Q: What is the target?

A: It is CheW from Bacillota, a coupling protein in bacterial chemotaxis signalling.

Q: The target sequence is: MQIIVFTLDDQYYSLDSSRVEEISRQIPSTMVPNAPAGVEGLINLRGNVVPLMNLAKLLHRKEDQCYNNIVIVQKEDEKIGILVHEVKEVLKIDESQIEEVSAKAGTGIVGIIQLGDKLVNHIDLDRIL

The starting minibinder, 63 residues long, is: NNEKELIKYIEQLKKYTPFLFRLALKQVYKFKGKKSREELIEMLFEQVKATAKFIEENFIKKQ

Co-folded model of the target and the binder:
């Protein structure tokens, strides 16, 4: 499988690249009053309304950090933007490299990948979105 | 009259961002019993109105 590796709060995360439509830099967002938890705002991506999600909030991680990239994913027929600190690389791994973790429902982290001296937290977006 | 506008804004939300609509429903359910019905309606109205205005300003008025 192919994964996208990115950072958030000085930690490494990954997600299945087949879920990713594109990676961009920050786009100005419009704030939504009383927005549901994790919603950063709305962006206009080439004429599409795209909800922008703060992944740190969704994972219950430190939120006071820099967000340099947006990872655009497709859920059903809708585009959703995911704010991350920085996208590092895209690489191919064997699914056997993912050490599954016993996670409670709603955590979103489903495995750990050892990439050299890095430990990468593998995310299942369907548990988060 | 707020109810009529709320229905209009909800229909736009469902059309343009079904994902955000589902999150708004989850939000309402999460606060059931913690906020009054009136507080929930007002919270939702402000949220969907802002979203509808974003949609109108960026996508509908240019047509």
């Amino acid at each position: 499988m192919q994964i996208i590796v990115f950072t958030l709060d000085d930690q490494y995360y990954s997600l299945d690249s087949s879920r990713v439509e594109e990676i961009s830099r920050q786009i100005p967002s419009t704030m939504v009053p009383n927005a549901p938890a994790g919603v950063e705002g709305l962006i206009n991506l080439r004429g599409n309304v795209v909800p922008l999600m703060n992944l740190a909030k969704l994972l219950h991680r430190k939120e006071d950090q820099c967000y340099n990239n947006i990872v655009i994913v497709q859920k059903e027929d809708e585009k959703i933007g995911i704010l991350v600190h920085e996208v590092k690389e895209v690489l191919k791994i064997d699914e056997s490299q993912i050490e599954e973790v016993s996670a409670k429902a709603g955590t979103g982290i489903v495995g750990i990948i050892q990439l050299g001296d890095k430990l990468v937290n593998h995310i299942d977006l369907d548990r988060i979105l | 009259n707020n109810e009529k506008e709320l229905i209009k804004y909800i229909e736009q939300l469902k059309k343009y961002t079904p994902f955000l609509f589902r999150l708004a429903l989850k939000q309402v359910y999460k606060f059931k019993g913690k906020k009054s019905r009136e507080e929930l309606i007002e919270m939702l109205f402000e949220q969907v109105k802002a979203t509808a205005k974003f949609i109108e300003e960026n996508f509908i008025k240019k047509q």

Where does it sit?

A: Its three helices fold against a largely nonpolar site. The target's loops contribute the run from T30 to P36, plus V39 and L129, and its strands supply L42, I43, N44, V49, P51, M53, K75, E78 and I80. All structures and binding effects here come from computation, not measurement.

Q: Each candidate is compared with the incumbent, the best design so far. Binder A24, in helix 2, only grazes target P36. In what direction, if any, would A24I move predicted binding?

A: Upward, so this candidate becomes the incumbent. I24 rests against P36, and its larger nonpolar side chain probably fills space that alanine leaves open. Elsewhere, binder P18 and F54 gain contacts, while binder Q27, M43 and E46 lose theirs with target N34, so the benefit may not be purely local.

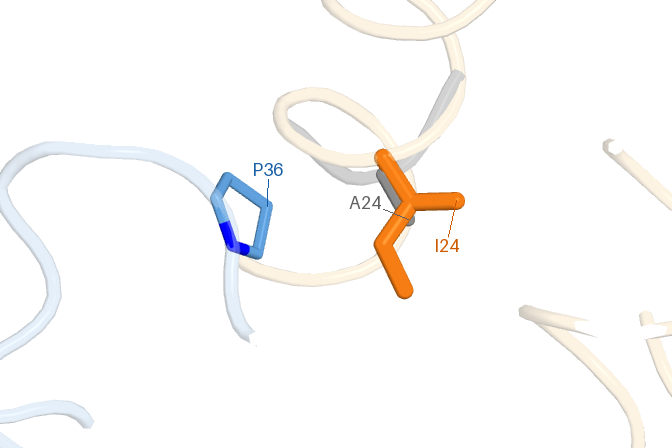
A24I beside target P36, with the old side chain in gray, the new one in orange and target residues in blue. Dashes in these pictures mark polar contacts in a single prediction; the text follows the consensus of the predictions, so the two can differ.

Q: Binder K30, in helix 2, has no steady contact with the target. Does K30A make the modelled association less stable?

A: No, predicted stability is about the same, and the incumbent stays. Alanine makes no lasting contact either, so the lysine's charge seems to matter little.

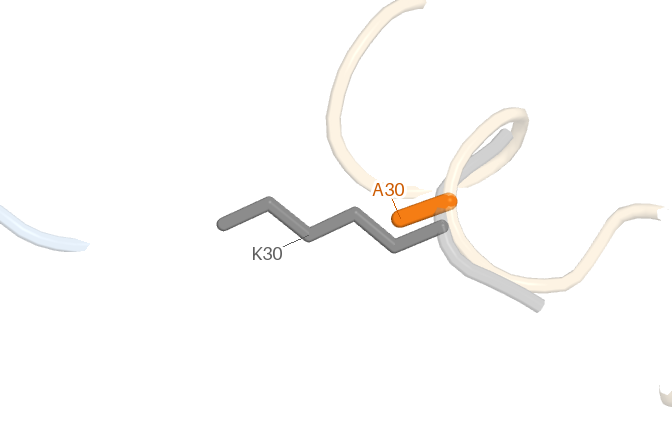
K30A, with no target residue near enough to draw.

Q: Binder F59, in helix 3, lies against target T30, L42, I43, N44 and V49. Is F59Y predicted to strengthen or weaken binding?

A: It is predicted to weaken it, and F59 stays. Tyrosine keeps those neighbours and adds hydrogen bonds to target T30 and the backbone of T30 and L42. The contacts alone don't explain the loss; perhaps the new bonds fail to repay the cost of stripping water from the hydroxyl.

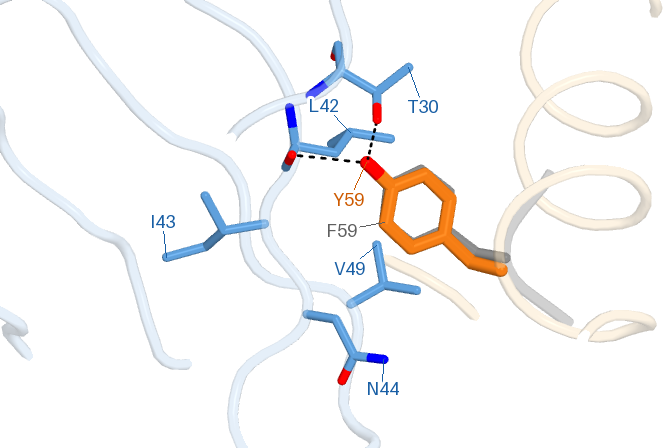
F59Y among target T30, L42, I43, N44 and V49.

Q: Binder P18, at the start of helix 2, touches target E78. What would P18R do to target engagement?

A: Probably nothing, so the proline stays. R18 hydrogen-bonds to E78 through its backbone, and binder T17 gains contact with target P51. No salt bridge appears, which may be why an opposite charge beside E78 brings no predicted gain.

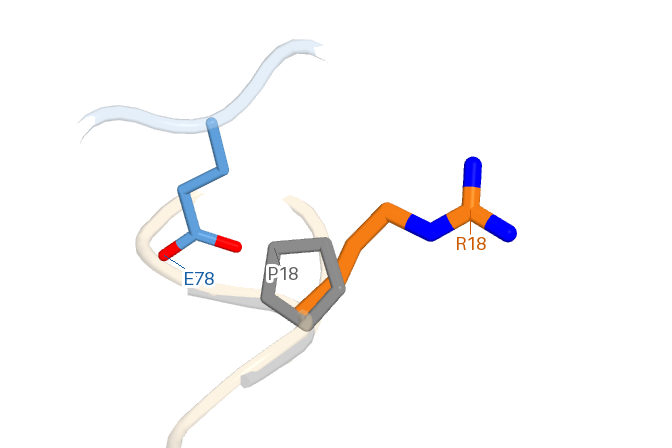
P18R next to target E78.

Q: Binder F19, in helix 2, nestles among target P51, M53, I80 and L129, and its backbone hydrogen-bonds to target E78. If we swap in F19M, does the binder hold on any differently?

A: Not really; the predicted hold is as before, and F19 remains. Methionine trades M53 for target K75 and keeps the rest, including the backbone bond. A flexible nonpolar chain apparently serves this patch about as well as a ring.

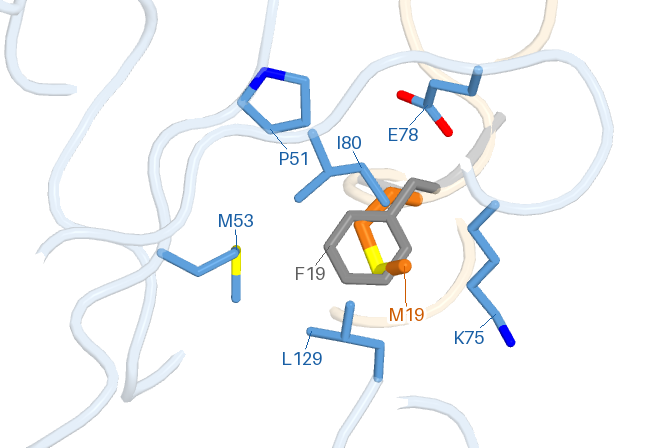
F19M with target P51, M53, K75, E78, I80 and L129.

Q: Binder T17, in the loop before helix 2, hydrogen-bonds to target E78. Which way, if any, would T17A move predicted binding?

A: Sharply downward, so T17 stays. Alanine has no hydroxyl and only brushes E78. The likely cost is the lost hydrogen bond, which leaves the carboxylate without one of its partners.

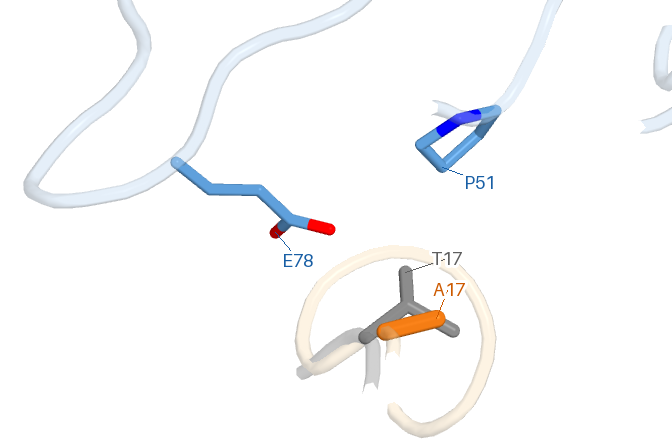
T17A near target P51 and E78.

Q: Binder Q47, in helix 3, hydrogen-bonds to the backbone of target N34. Does Q47F make the association less stable?

A: No, computed stability is about the same, and the incumbent stands. The ring lies along target V32, N34, A35 and P36, and the pose shifts. Binder R22 gains a salt bridge to target E78, but binder T17 loses its bond to that residue, and binder L20 and L23 give up contacts with target P36 and M53. Gains and losses may cancel.

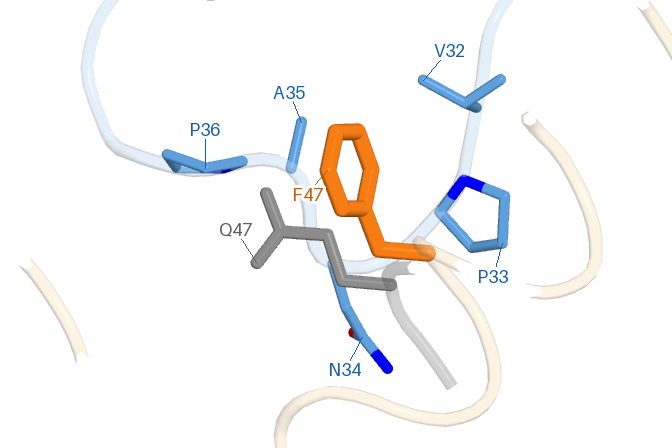
Q47F along target V32 to P36, with the old binder laid onto the new pose.

Q: Binder I10, in helix 1, makes no lasting contact with the target. Is I10S predicted to strengthen or weaken binding?

A: Neither; predicted binding stays about the same, and I10 is retained. Serine also stays clear of the target, which likely explains the indifference. That says little about how stable the binder's own fold would be.

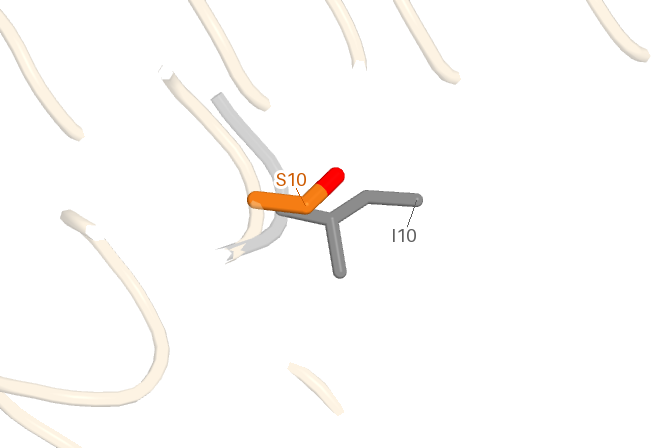
I10S, with no target residue within drawing range.

Q: Binder F54, in helix 3, presses against target T30, M31, V32 and P33. What consequence is predicted for engagement with F54L?

A: Probably stronger engagement, and this candidate takes over as incumbent, carrying I24 and L54. Leucine touches just T30 and V32. Meanwhile binder T17 reaches target P51, binder N58 meets target T30, and binder Q27 regains its hydrogen bond to the backbone of target N34. A smaller, still nonpolar side chain may let the rest of the interface settle closer.

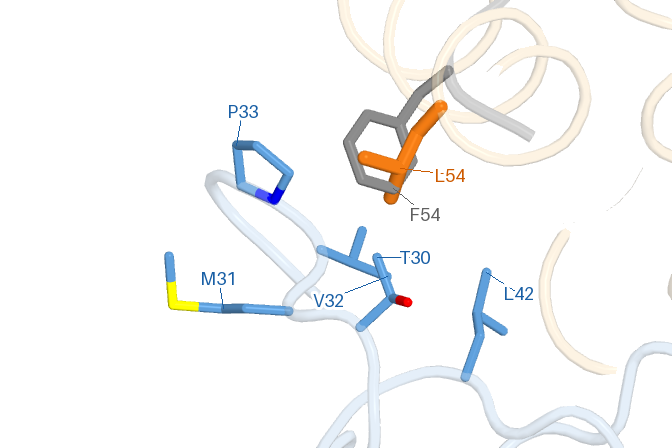
F54L with target T30, M31, V32, P33 and L42.

Q: In this incumbent, binder T17 touches target P51 as well as hydrogen-bonding to target E78. If we swap in T17A here, does the binder hold on any differently?

A: Yes, it is predicted to lose hold, plainly though less steeply than before, and T17 stays. Alanine only skims both residues. Binder F19 also loses target P51, while binder L20 gains target L42. A loss in both backgrounds suggests that the threonine's bond to E78 matters.

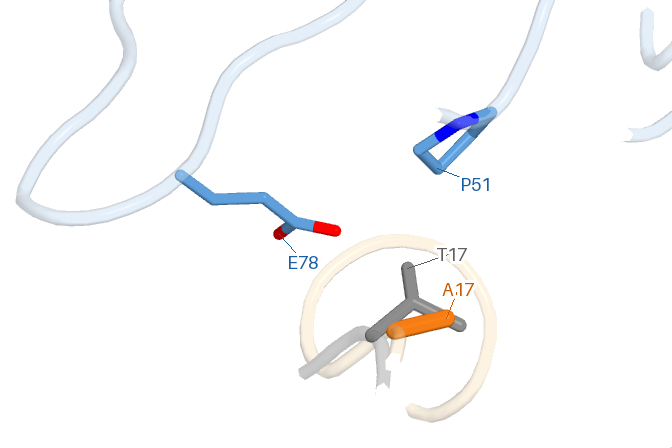
T17A in the L54 background, beside target P51 and E78.

Q: Binder Y29, in helix 2, has no persistent target contact. In what direction, if any, would Y29L move predicted binding?

A: In neither; it stays put, as does the incumbent. Leucine doesn't engage the target either, so the position seems to lie outside the interface. Binder L20 slips off target P36 at no evident cost.

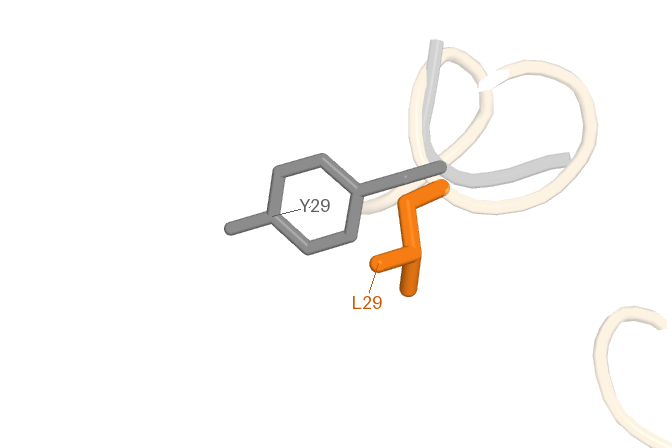
Y29L, with no target residue close enough to show.

Q: Binder Q47 now touches target N34 and hydrogen-bonds to the backbone of target P33 and N34. Does Q47D make the association less stable?

A: No, predicted stability hardly changes, and Q47 is kept. The shorter aspartate gives up those backbone bonds but forms its own hydrogen bond to N34. Binder L20 gains target L42 as binder T17 loses target P51. With phenylalanine also tolerated, this position seems able to meet the loop in several ways.

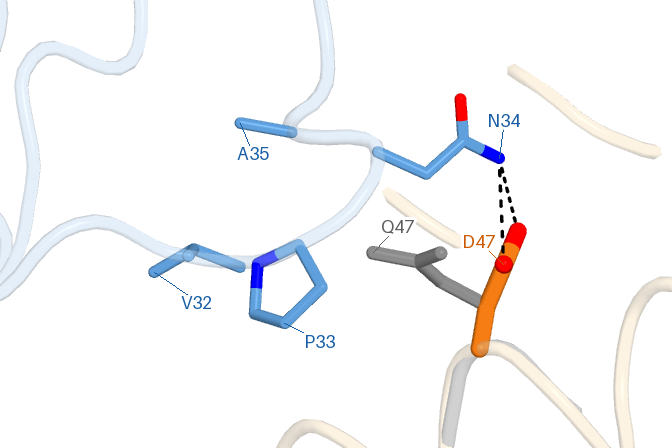
Q47D beside target V32, P33, N34 and A35.

Q: Binder K30 still has no steady partner on the target. With L54 in place, is K30A predicted to strengthen or weaken binding?

A: Neither, so the incumbent is unchanged. Alanine again finds nothing to hold, consistent with a position that contributes little in either background.

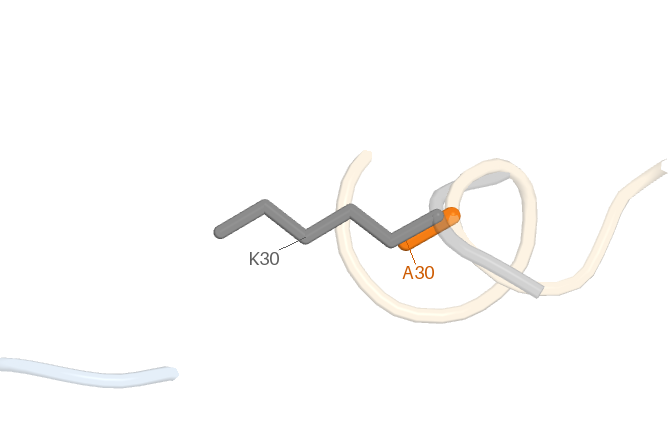
K30A in the L54 background, with no target residue near enough to draw.

Q: Binder R22, in helix 2, sits close to the like charge of target K75. What would R22K do to engagement?

A: Probably no change is the prediction, and R22 stays. Lysine forms a salt bridge with target E76. Such bridges often earn little at a protein surface, where water competes for both charges, and that may apply here.

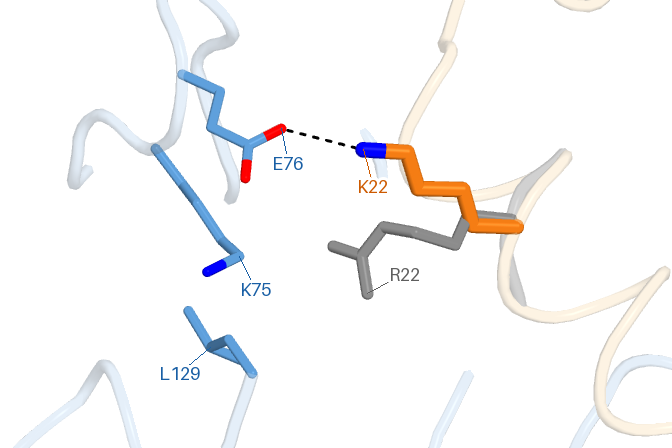
R22K near target K75, E76 and L129.

Q: Binder L54 rests on target T30 and V32. If we swap in L54K, does the binder hold on any differently?

A: Yes, it loses hold in the prediction, and L54 stays. Lysine touches T30 and target P33 but leaves V32, while binder L20 and A50 pick up contacts with the same loop. A charged tip is probably a poor match for this mostly nonpolar stretch.

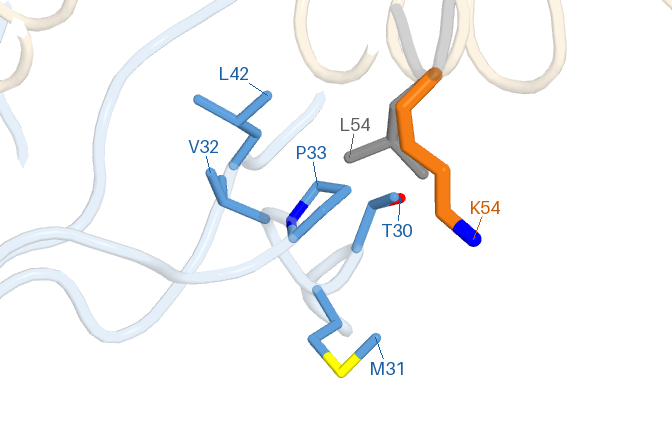
L54K with target T30, M31, V32, P33 and L42.

Q: Binder F59 still covers target T30, L42, I43, N44 and V49. Which way, if any, would F59T move predicted binding?

A: Downward, so F59 is retained. Threonine keeps only a glancing contact with V49. Binder K62 reaches target N44, and binder P18 loses target E78. Threonine is probably too small to cover the patch; taken with the tyrosine result, this points to a large side chain with no polar group.

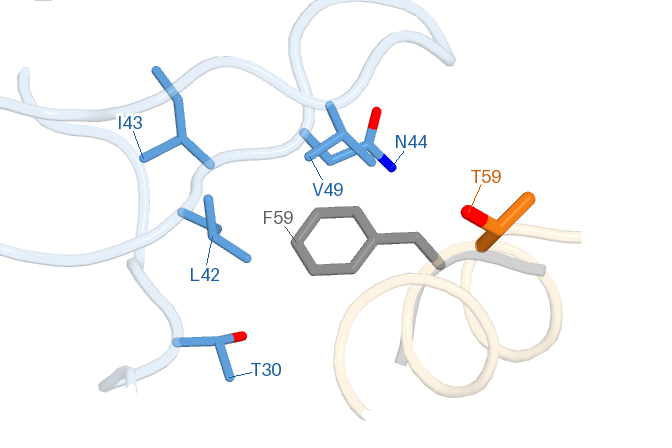
F59T among target T30, L42, I43, N44 and V49.

Q: Back at binder L54, against target T30 and V32, does L54D make the association less stable?

A: Yes, it is predicted to become far less stable, and the incumbent stands. Aspartate touches only target P33, and binder Q27 loses its bond to the backbone of target N34. Either charge fares badly here. Aspartate may do worse because it lacks lysine's long hydrocarbon stem and is also less at home in a helix.

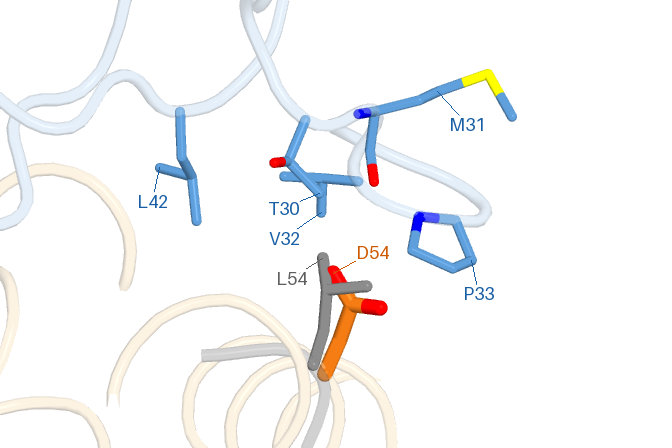
L54D with target T30, M31, V32, P33 and L42.

Q: Binder R22 remains near the positive charge of target K75. Is R22L predicted to strengthen or weaken binding?

A: Neither; predicted binding is about the same, and R22 remains. Leucine removes the like-charge pairing but makes no steady target contact. Since arginine, lysine and leucine fare alike, neither the repulsion nor the salt bridge appears to count for much.

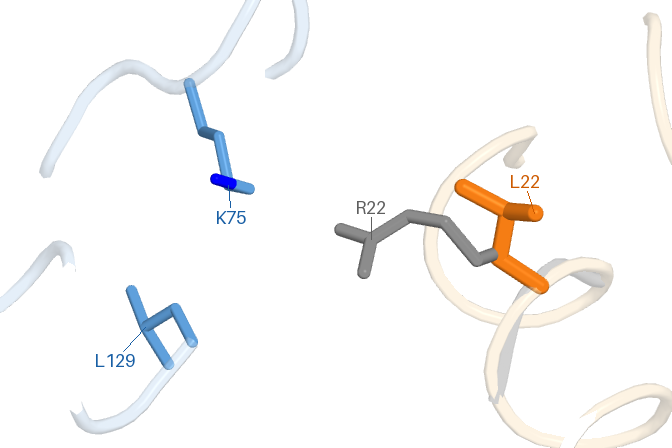
R22L near target K75 and L129.

Q: Binder Q27, in helix 2, touches target P36 and hydrogen-bonds to the backbone of target N34. What consequence is predicted for engagement with Q27I?

A: Probably weaker engagement, so Q27 stays. Isoleucine keeps the contact with P36, but its side chain cannot hydrogen-bond. The missing link to N34 is the likely cost, although A24I earlier came out ahead despite losing that same bond.

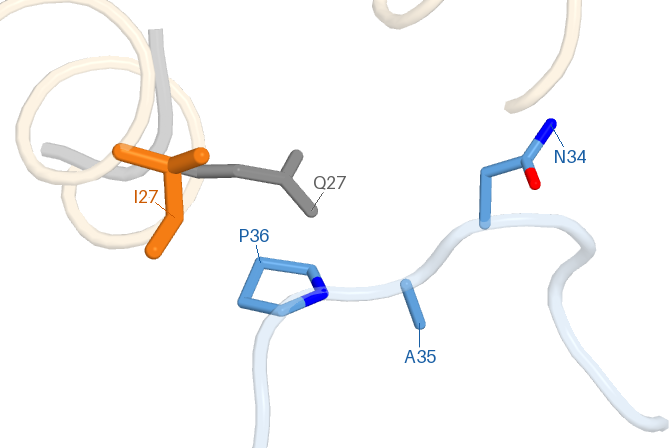
Q27I beside target N34, A35 and P36.

Q: Which design is best overall?

A: The incumbent carrying the mutations A24I and F54L. It is predicted to bind far better than the starting design, and its interface is modelled with confidence.

Its sequence is: NNEKELIKYIEQLKKYTPFLFRLILKQVYKFKGKKSREELIEMLFEQVKATAKLIEENFIKKQ

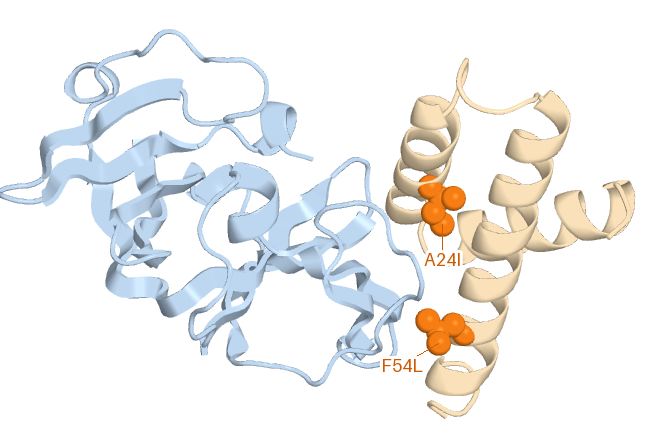
The final complex, with the target in pale blue, the binder in pale orange and the side chains that differ from the start as orange spheres.

Q: What does this target want from a binder?

A: The predictions favor well-fitted nonpolar side chains, supported by selected hydrogen bonds. Binder position 59 does best with phenylalanine over the patch around target L42 and V49. At binder position 54, leucine suits target T30 and V32 better than a ring, and at 24, isoleucine suits target P36 better than alanine. Position 19 takes phenylalanine or methionine against target P51, I80 and L129. Binder L20, L23 and I55 add nonpolar contacts, though no mutation tests them.

Among polar contacts, the predictions favor keeping binder T17 bonded to target E78 and binder Q27 bonded to the backbone of target N34. Binder positions 18, 22 and 47 tolerate the replacements tried, as do 10, 29 and 30, which lie off the interface.

They argue against a charge at binder position 54, a hydroxyl-bearing ring or a small side chain at 59, and removing the hydrogen-bonding groups at 17 and 27. An added hydrogen bond or salt bridge does not by itself promise better predicted binding; the side chain's size and polarity must also suit the surface it faces.